# Fitting a nanobody to a DUF3954 protein

Aromatic and aliphatic side chains share this site with charged groups and open stretches of backbone. A binder has to cover the greasy parts without leaving the polar ones cut off from both water and a partner. The target is a DUF3954 domain-containing protein, and the binder is a 120-residue nanobody.

Target sequence: MNKYGGTLTKISTLEVGTKFYVVNGAWDGEVVEKDGIKQLIVGRGRTIPLTGKNAEYELYIDIKKNA

Starting nanobody: QVQLVETGGGLVQAGGSLRLSCAASGNISGIITMGWFRQAPGKQRELVAAIRDSGITRYADSVKGRFTISRDNTKGSVYLQMNSLKPEDTAVYYCAAWNVSVSDELERYWGRGTQVTVSS

Predicted structure:
């Protein structure tokens, strides 16, 4: 059972194109690909690579349907 | 590093108002969202309100229409105006921020919290 709502999810496992709400951070996220590397969009104009430490990041999320 | 300091908590009668303030300091340029969470004894910490650097806001359903979050981008400050307070709003209120570090790492920062007590 999650503590914040949403589902605790390792973000690096999401398919490219997945859009979601981060419940425990109150922001919108999206998984994209850039130069063969999966990226997390964390805001307008900001991305982080889902590599290294970021590949293990887990967030409480709600997946957006038909985003 | 980001440091968050809350002020404005206290004891208030039901139906009253309080205004919480949160000042962020340190390397604040990477902050993507600031907001307020609350935790009552024996309950899970829950989102109350958040505001993005773009100005987009979100509220928990339980506080919509009663609470308003705002920010001062020049000061790195966020505020929570709490109106029509109810005993169930009693909790420790935490300022929180999500930040993207210079090393492209997501970071979450919490303040120490400020007690809000609403008496019936």
């Amino acid at each position: 059972m999650n503590k914040y709502g949403g589902t605790l999810t390792k973000i690096s496992t999401l398919e490219v194109g997945t859009k979601f709400y981060v419940v425990n951070g109150a922001w919108d996220g999206e998984v994209v690909e850039k130069d063969g590397i999966k990226q997390l969009i964390v805001g307008r104009g900001r991305t982080i690579p889902l590599t290294g430490k970021n590949a293990e990041y887990e967030l409480y999320i709600d997946i957006k349907k038909n985003a | 590093q980001v440091q968050l300091v809350e002020t404005g908590g206290g004891l208030v009668q039901a139906g009253g108002s309080l205004r919480l303030s949160c000042a962020a300091s340190g390397n604040i340029s990477g902050i993507i969202t600031m907001g307020w969470f609350r935790q009552a004894p024996g309950k899970q910490r829950e989102l109350v309100a958040a505001i993005r650097d773009s100005g987009i806001t979100r509220y928990a359903d339980s506080v919509k229409g009663r609470f308003t979050i705002s920010r001062d981008n020049t000061k790195g400050s966020v505020y929570l105006q709490m109106n029509s307070l109810k005993p169930e709003d009693t909790a420790v209120y935490y300022c929180a921020a999500w930040n993207v570090s210079v090393s492209d790492e997501l970071e979450r920062y919490w303040g120490r919290g400020t007690q809000v007590t609403v008496s019936s």

All structures and binding changes here are computed, not measured. Numbering runs sequentially along each chain rather than by an antibody scheme.

At the start, the target's Trp27 meets all three binding loops: Ile32 and Thr33 in CDR1, Arg52 in CDR2, and Trp98 and Leu106 in CDR3. Each variant is made from the best design so far.

## 1. R52L

After R52L, the binder is predicted to hold the target far more loosely than the starting design does. In CDR2, Arg52 lies against the target's Trp27 and hydrogen-bonds to the backbone of its Val42. A leucine side chain cannot make that bond, which may matter in this background, and the variant has no reliable bound pose. Arginine stays.

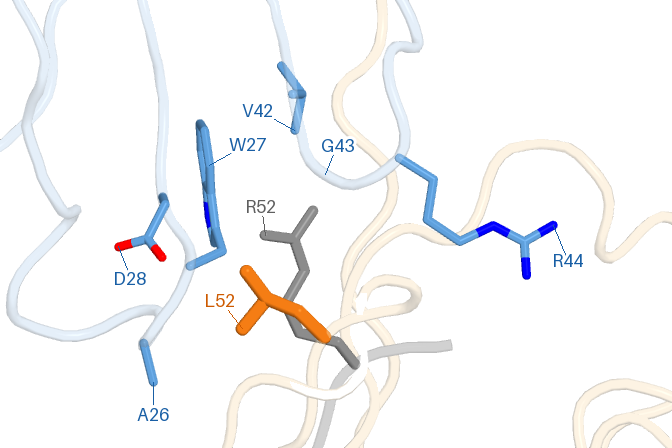
R52L near target Trp27 and Val42, with the old side chain gray, the new one orange and target residues blue. These views use one predicted model apiece and draw its polar contacts as dashes; only those that persist from model to model count as bonds in the text.

## 2. S103D

Predicted binding deteriorates after S103D. Ser103, in CDR3, has no lasting contact with the target, and the aspartate variant cannot be placed with certainty. The contacts do not explain the loss, and the starting design stands.

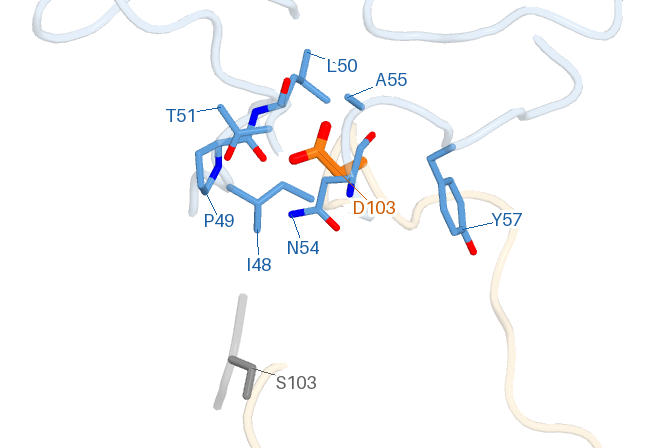
S103D laid onto the earlier pose, near target Ile48, Pro49 and Asn54.

## 3. I32K/R108E

The I32K/R108E variant underperforms the starting design in modelled binding. The binder's Ile32 rests on target Trp27, and its Arg108, in CDR3, hydrogen-bonds to the backbone of target Asn24. No dependable pose emerges after the change. A charged lysine may suit the aromatic surface poorly, but the two substitutions cannot be judged separately, and both are dropped.

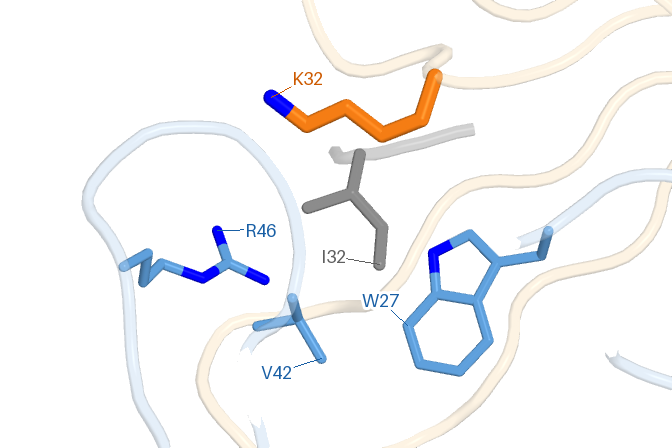
I32K beside target Trp27, Val42 and Arg46.

## 4. L106R

With L106R, the binder is expected to grip far more loosely than the starting design. Leu106 in CDR3 sits among the target's Trp27, Ile48 and Tyr57. Arginine brings a charge to that hydrophobic cluster, where shedding water is probably costly. The variant finds no convincing pose and is set aside.

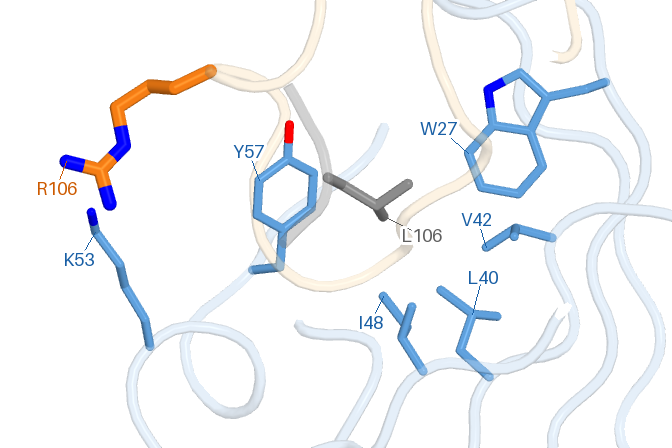
L106R laid onto the earlier pose, among target Trp27, Ile48 and Tyr57.

## 5. R108D

Computed binding improves after R108D. The arginine's hydrogen bond to the backbone of target Asn24 gives way to bonds with target Tyr57, through both the backbone and the side chain of Asp108. A short acceptor plausibly suits the tyrosine hydroxyl.

Elsewhere, the binder's Thr33 and Ala50 gain contact with target Ala26, and its Arg58 with target Gly25. Binder Phe37 leaves target Asn24, and binder Trp98 leaves target Tyr57 and Leu59. R108D is carried forward.

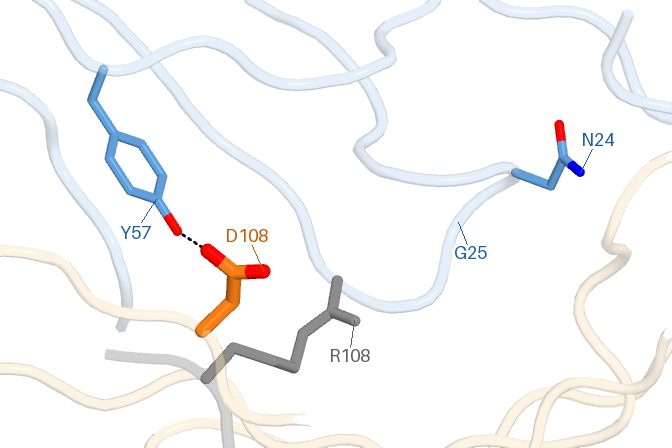
R108D with target Asn24, Gly25 and Tyr57.

## 6. I32V

The I32V variant is predicted to underperform the best design so far. The binder's Ile32 now nestles against target Trp27 and Val42, whereas valine, one carbon smaller, only grazes target Val42 and Arg46. Binder Leu106 picks up target Leu59, but that apparently does not repay the lost reach to the tryptophan. Isoleucine stays.

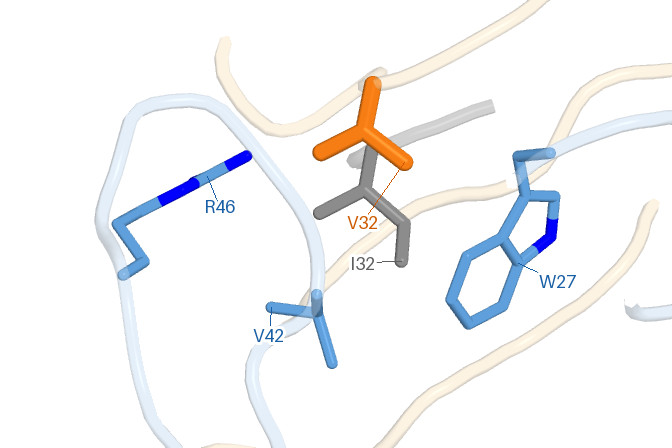
I32V with target Trp27, Val42 and Arg46.

## 7. I32W/L106I

After I32W/L106I, the modelled hold is far looser than that of the best design so far. Binder Ile32 covers target Trp27 and Val42, while binder Leu106 fills the hydrophobic cluster and bonds through its backbone to target Asn54. Tryptophan may be too bulky at position 32, although a paired change with no trustworthy pose cannot establish that. The pair is dropped.

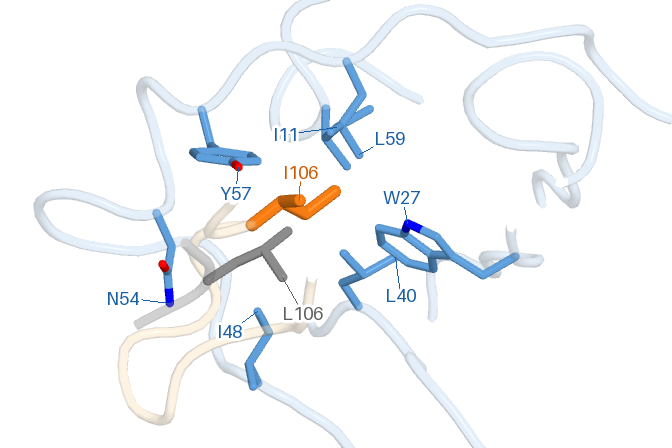
L106I laid onto the earlier pose, near target Trp27, Ile48 and Tyr57.

## 8. I32S

Predicted binding deteriorates sharply after I32S. Small, polar serine offers little to replace isoleucine's packing against target Trp27 and Val42, and no clear pose is found. Together with the valine result, this suggests that position 32 needs enough nonpolar length to reach both. Ile32 is retained.

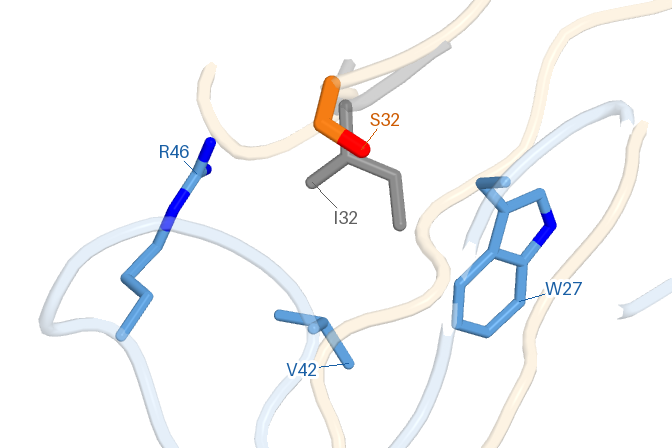
I32S laid onto the earlier pose, beside target Trp27, Val42 and Arg46.

## 9. W98F/D104Y/E105D/L106N

The W98F/D104Y/E105D/L106N variant falls far short of the best design so far in computed binding. Before this rewrite of CDR3, Trp98 touches target Val23 and Trp27, the Asp104 backbone bonds to target Asn54, and Glu105 leans on target Lys53. Shrinking Trp98 and replacing Leu106 with polar asparagine could both uncover target Trp27. The new pose is uncertain, no single substitution can be blamed, and none is kept.

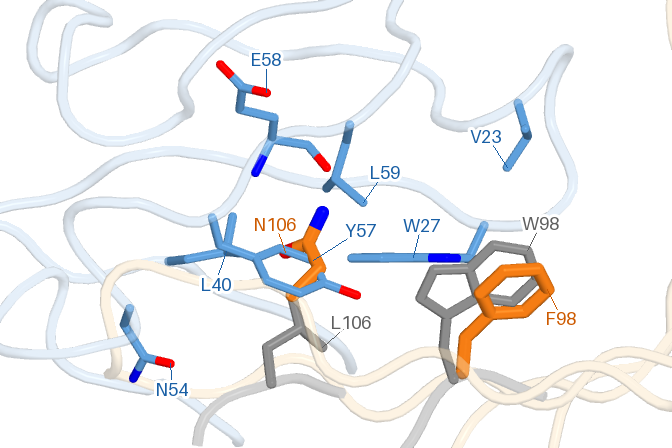
L106N and W98F laid onto the earlier pose, near target Val23, Trp27 and Tyr57.

## 10. I32M/R58Y/D104I/E105N

With I32M/R58Y/D104I/E105N, the binder is predicted to hold on far more loosely than the best design so far. The changes span all three loops, replacing Ile32 against target Trp27, Arg58 at target Asn24 and Gly25, and the acidic pair beside target Lys53 and Asn54. Without a reliable new pose, the cause stays unresolved. The variant is discarded.

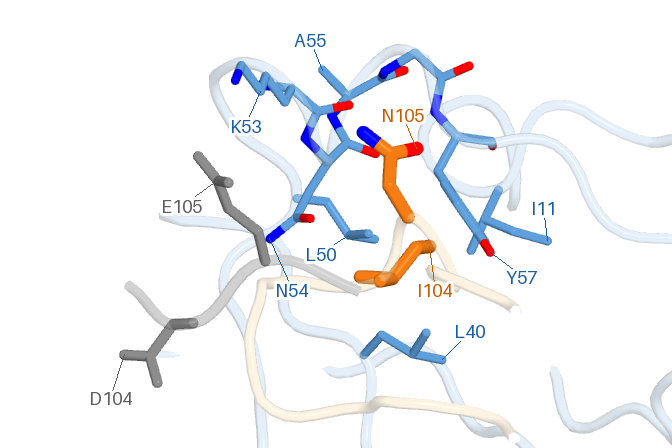
D104I and E105N laid onto the earlier pose, near target Lys53 and Asn54.

## 11. V100L

Modelled binding deteriorates after V100L. In CDR3, Val100 touches target Ile48, and leucine keeps that contact while also reaching target Arg46. The contacts do not account for the decline, a reminder that touching more of the target need not mean a better fit. Valine stays.

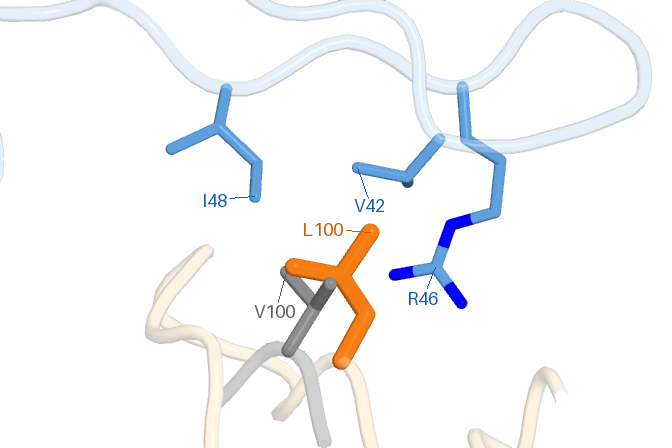
V100L with target Val42, Arg46 and Ile48.

## 12. R52L/L106I

The R52L/L106I variant outperforms the best design so far in predicted binding. Leu52 gives up arginine's packing against target Trp27 and merely brushes target Ala26. Ile106 still covers the target's Trp27, Ile48 and Tyr57, and its backbone bond moves from target Asn54 to Tyr57.

Nearby, binder Thr33 switches its hydrogen bond from the backbone of target Ala26 to that of Gly25, while binder Arg58 leaves Gly25 and bonds to the Ala26 backbone. Binder Phe37 regains target Asn24, and binder Ala50 loses target Ala26.

Both substitutions appear in earlier variants that fare much worse. R52L now has Asp108 and Ile106 for company, so its effect seems to depend on the surrounding interface. The pair is carried forward.

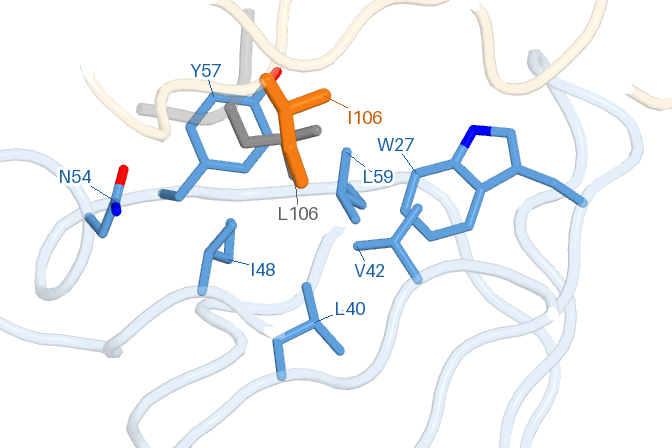
L106I among target Trp27, Ile48, Asn54 and Tyr57.

## 13. V100M/I106K

After V100M/I106K, the expected grip is far looser than that of the best design so far. Binder Val100 touches target Val42 at this stage, and binder Ile106 occupies the hydrophobic cluster. The variant settles into no clear pose. Lysine echoes the arginine result, suggesting that this spot resists positive charge, though methionine may contribute. Neither is kept.

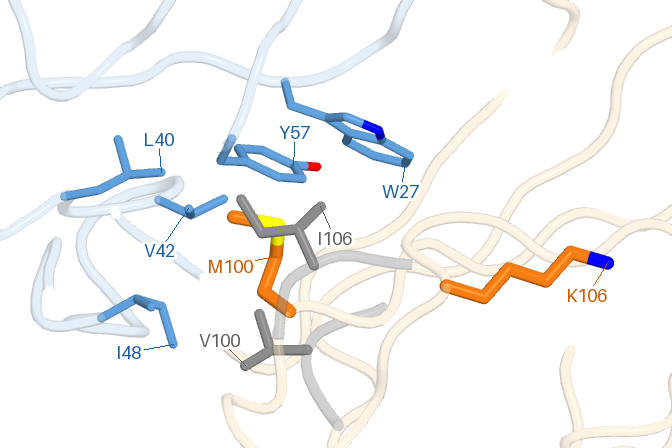
V100M and I106K near target Trp27, Val42, Ile48 and Tyr57.

## 14. T33S/N99L/I106L/E107R

Computed binding improves after T33S/N99L/I106L/E107R. In CDR1, Ser33 preserves threonine's bond to the target's Gly25 backbone and its contact with Trp27. In CDR3, position 99 still has no stable partner, and position 107 still only skims target Tyr57. The restored Leu106 trades target Ile48 for Leu59 and returns its backbone bond to target Asn54.

Elsewhere, binder Asp53 engages target Arg44, binder Val100 takes over from Asp104 against target Ile48, and binder Glu105 loses a salt bridge to target Lys53. The gain cannot be assigned to one substitution, and all four are carried forward.

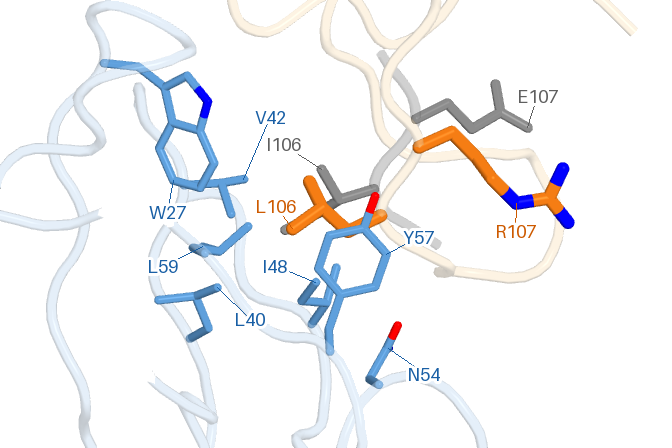
I106L and E107R near target Trp27, Asn54, Tyr57 and Leu59.

## 15. R58Y

The R58Y variant underperforms the best design so far in modelled binding. Arg58 in CDR2 bonds to the backbone of target Ala26 and forms a salt bridge with target Asp28. Tyrosine rests on Ala26 and hydrogen-bonds to Asp28, but a neutral hydroxyl is probably a poorer partner for that carboxylate. A new backbone bond from binder Gly30 to target Arg46 does not make up the difference, so arginine stays.

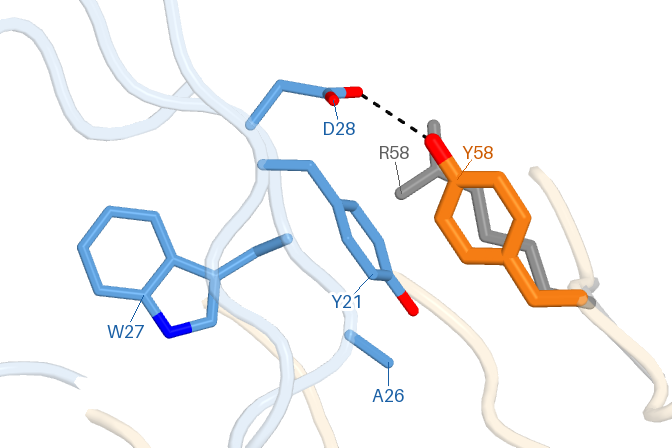
R58Y with target Tyr21, Ala26 and Asp28.

## 16. S33L/L52F

With S33L/L52F, the binder is predicted to hold on far more loosely than the best design so far. Leu33 loses serine's bond to target Gly25 and its packing against target Trp27, and only grazes target Ala26. Phe52 remains as marginal as leucine. The binder's Phe37 and Gln44 also lose packing against target Gly25 and Lys3, and its Asp53 loses a backbone bond to target Arg44. Removing the small hydroxyl side chain at 33 is the likelier cause, though it is not tested alone. Both are dropped.

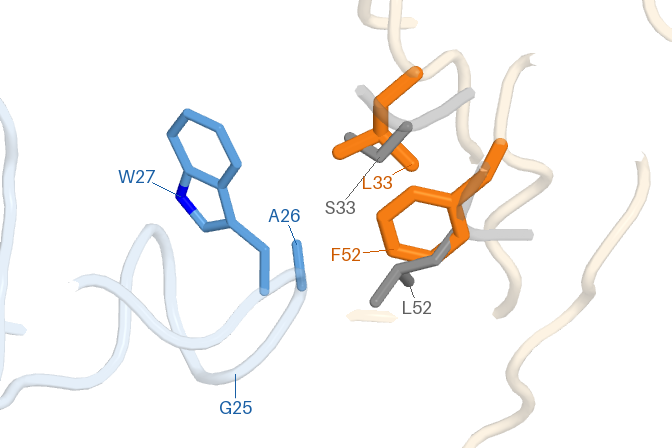
S33L and L52F beside target Gly25, Ala26 and Trp27.

## 17. S54G/V100I

Predicted binding remains comparable after S54G/V100I. Ile100 adds target Val42 to valine's contacts with target Arg46 and Ile48. In CDR2, Gly54 keeps little of serine's contact with target Arg44, and Asp53 loses its packing and backbone bond there. Binder Ser33 slips off target Trp27, and binder Arg107 nears the like-charged target Lys53. Gains and losses may cancel, and the best design so far is unchanged.

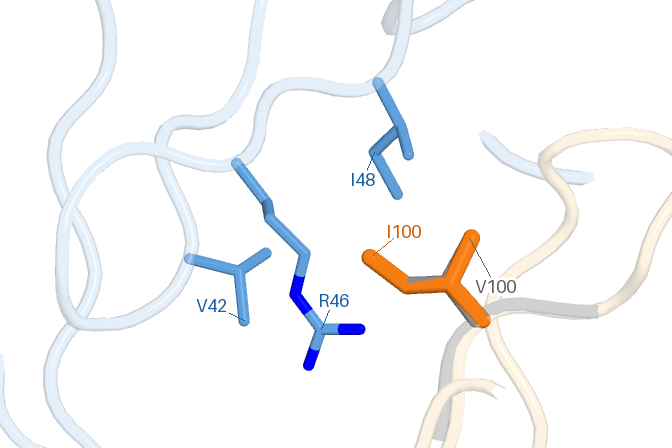
V100I with target Val42, Arg46 and Ile48.

## 18. D104R

The D104R variant outperforms the best design so far in computed binding. This CDR3 position gives up a salt bridge to target Arg46 but keeps its backbone bond to target Asn54. The longer arginine hydrogen-bonds to the target's Gln39 and Thr47, including the Thr47 backbone, and lies against its Pro49.

Target Arg46 now pairs with binder Asp53 and the backbones of binder Gly30 and Ile31, while binder Ser54 leaves target Arg44. The charge reversal probably works because arginine reaches new partners and the old partner is satisfied elsewhere. D104R is kept.

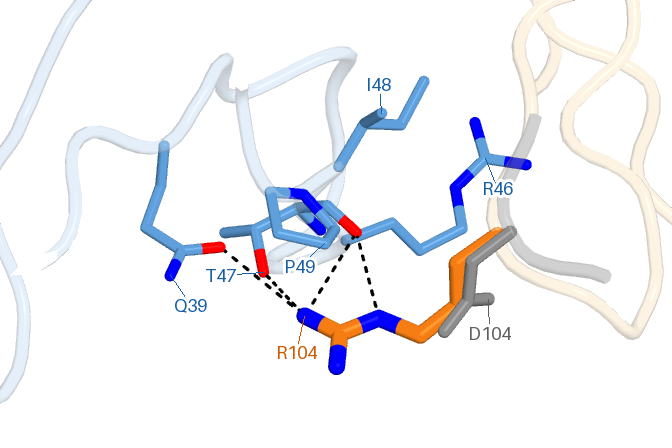
D104R with target Gln39, Arg46, Thr47 and Pro49.

## What this target wants

The best design overall carries T33S/R52L/N99L/D104R/E107R/R108D. It is predicted to bind far better than the start, with a well-defined modelled interface.

Final sequence: QVQLVETGGGLVQAGGSLRLSCAASGNISGIISMGWFRQAPGKQRELVAAILDSGITRYADSVKGRFTISRDNTKGSVYLQMNSLKPEDTAVYYCAAWLVSVSRELRDYWGRGTQVTVSS

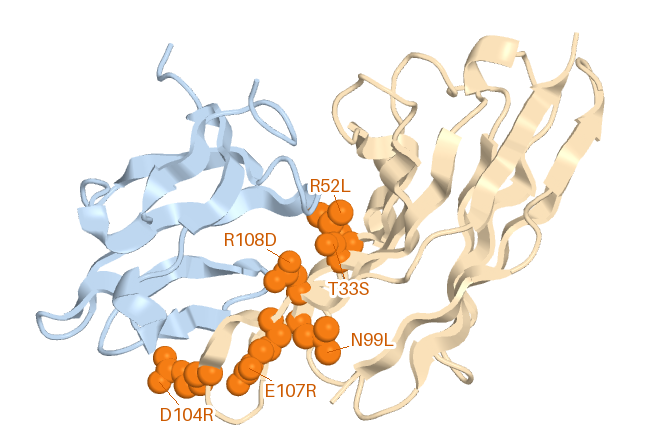
The final complex, with the target pale blue, the binder pale orange and side chains that differ from the start as orange spheres.

The predictions favor a nonpolar collar around target Trp27, built from the binder's Ile32, Trp98 and leucine or isoleucine at 106. Beside it, binder position 100 suits valine, and perhaps isoleucine, better than leucine.

Around that core, they favor polar binder groups matched to specific partners: serine or threonine at 33 for the target's Gly25 backbone, Arg58 for its Asp28, Arg104 for its Gln39 and Thr47, and aspartate at 108, which bonds to its Tyr57 when introduced. In the final model, binder Asp53 pairs with target Arg44 and Arg46, and framework residues meet the target's N-terminus.

The predictions argue against shrinking position 32, placing positive charge at 106, swapping Arg58 for tyrosine or putting aspartate at 103, and less certainly against bulk at 32 or 33. Position 52 shows that a substitution disfavored in one background can belong to a better design in another.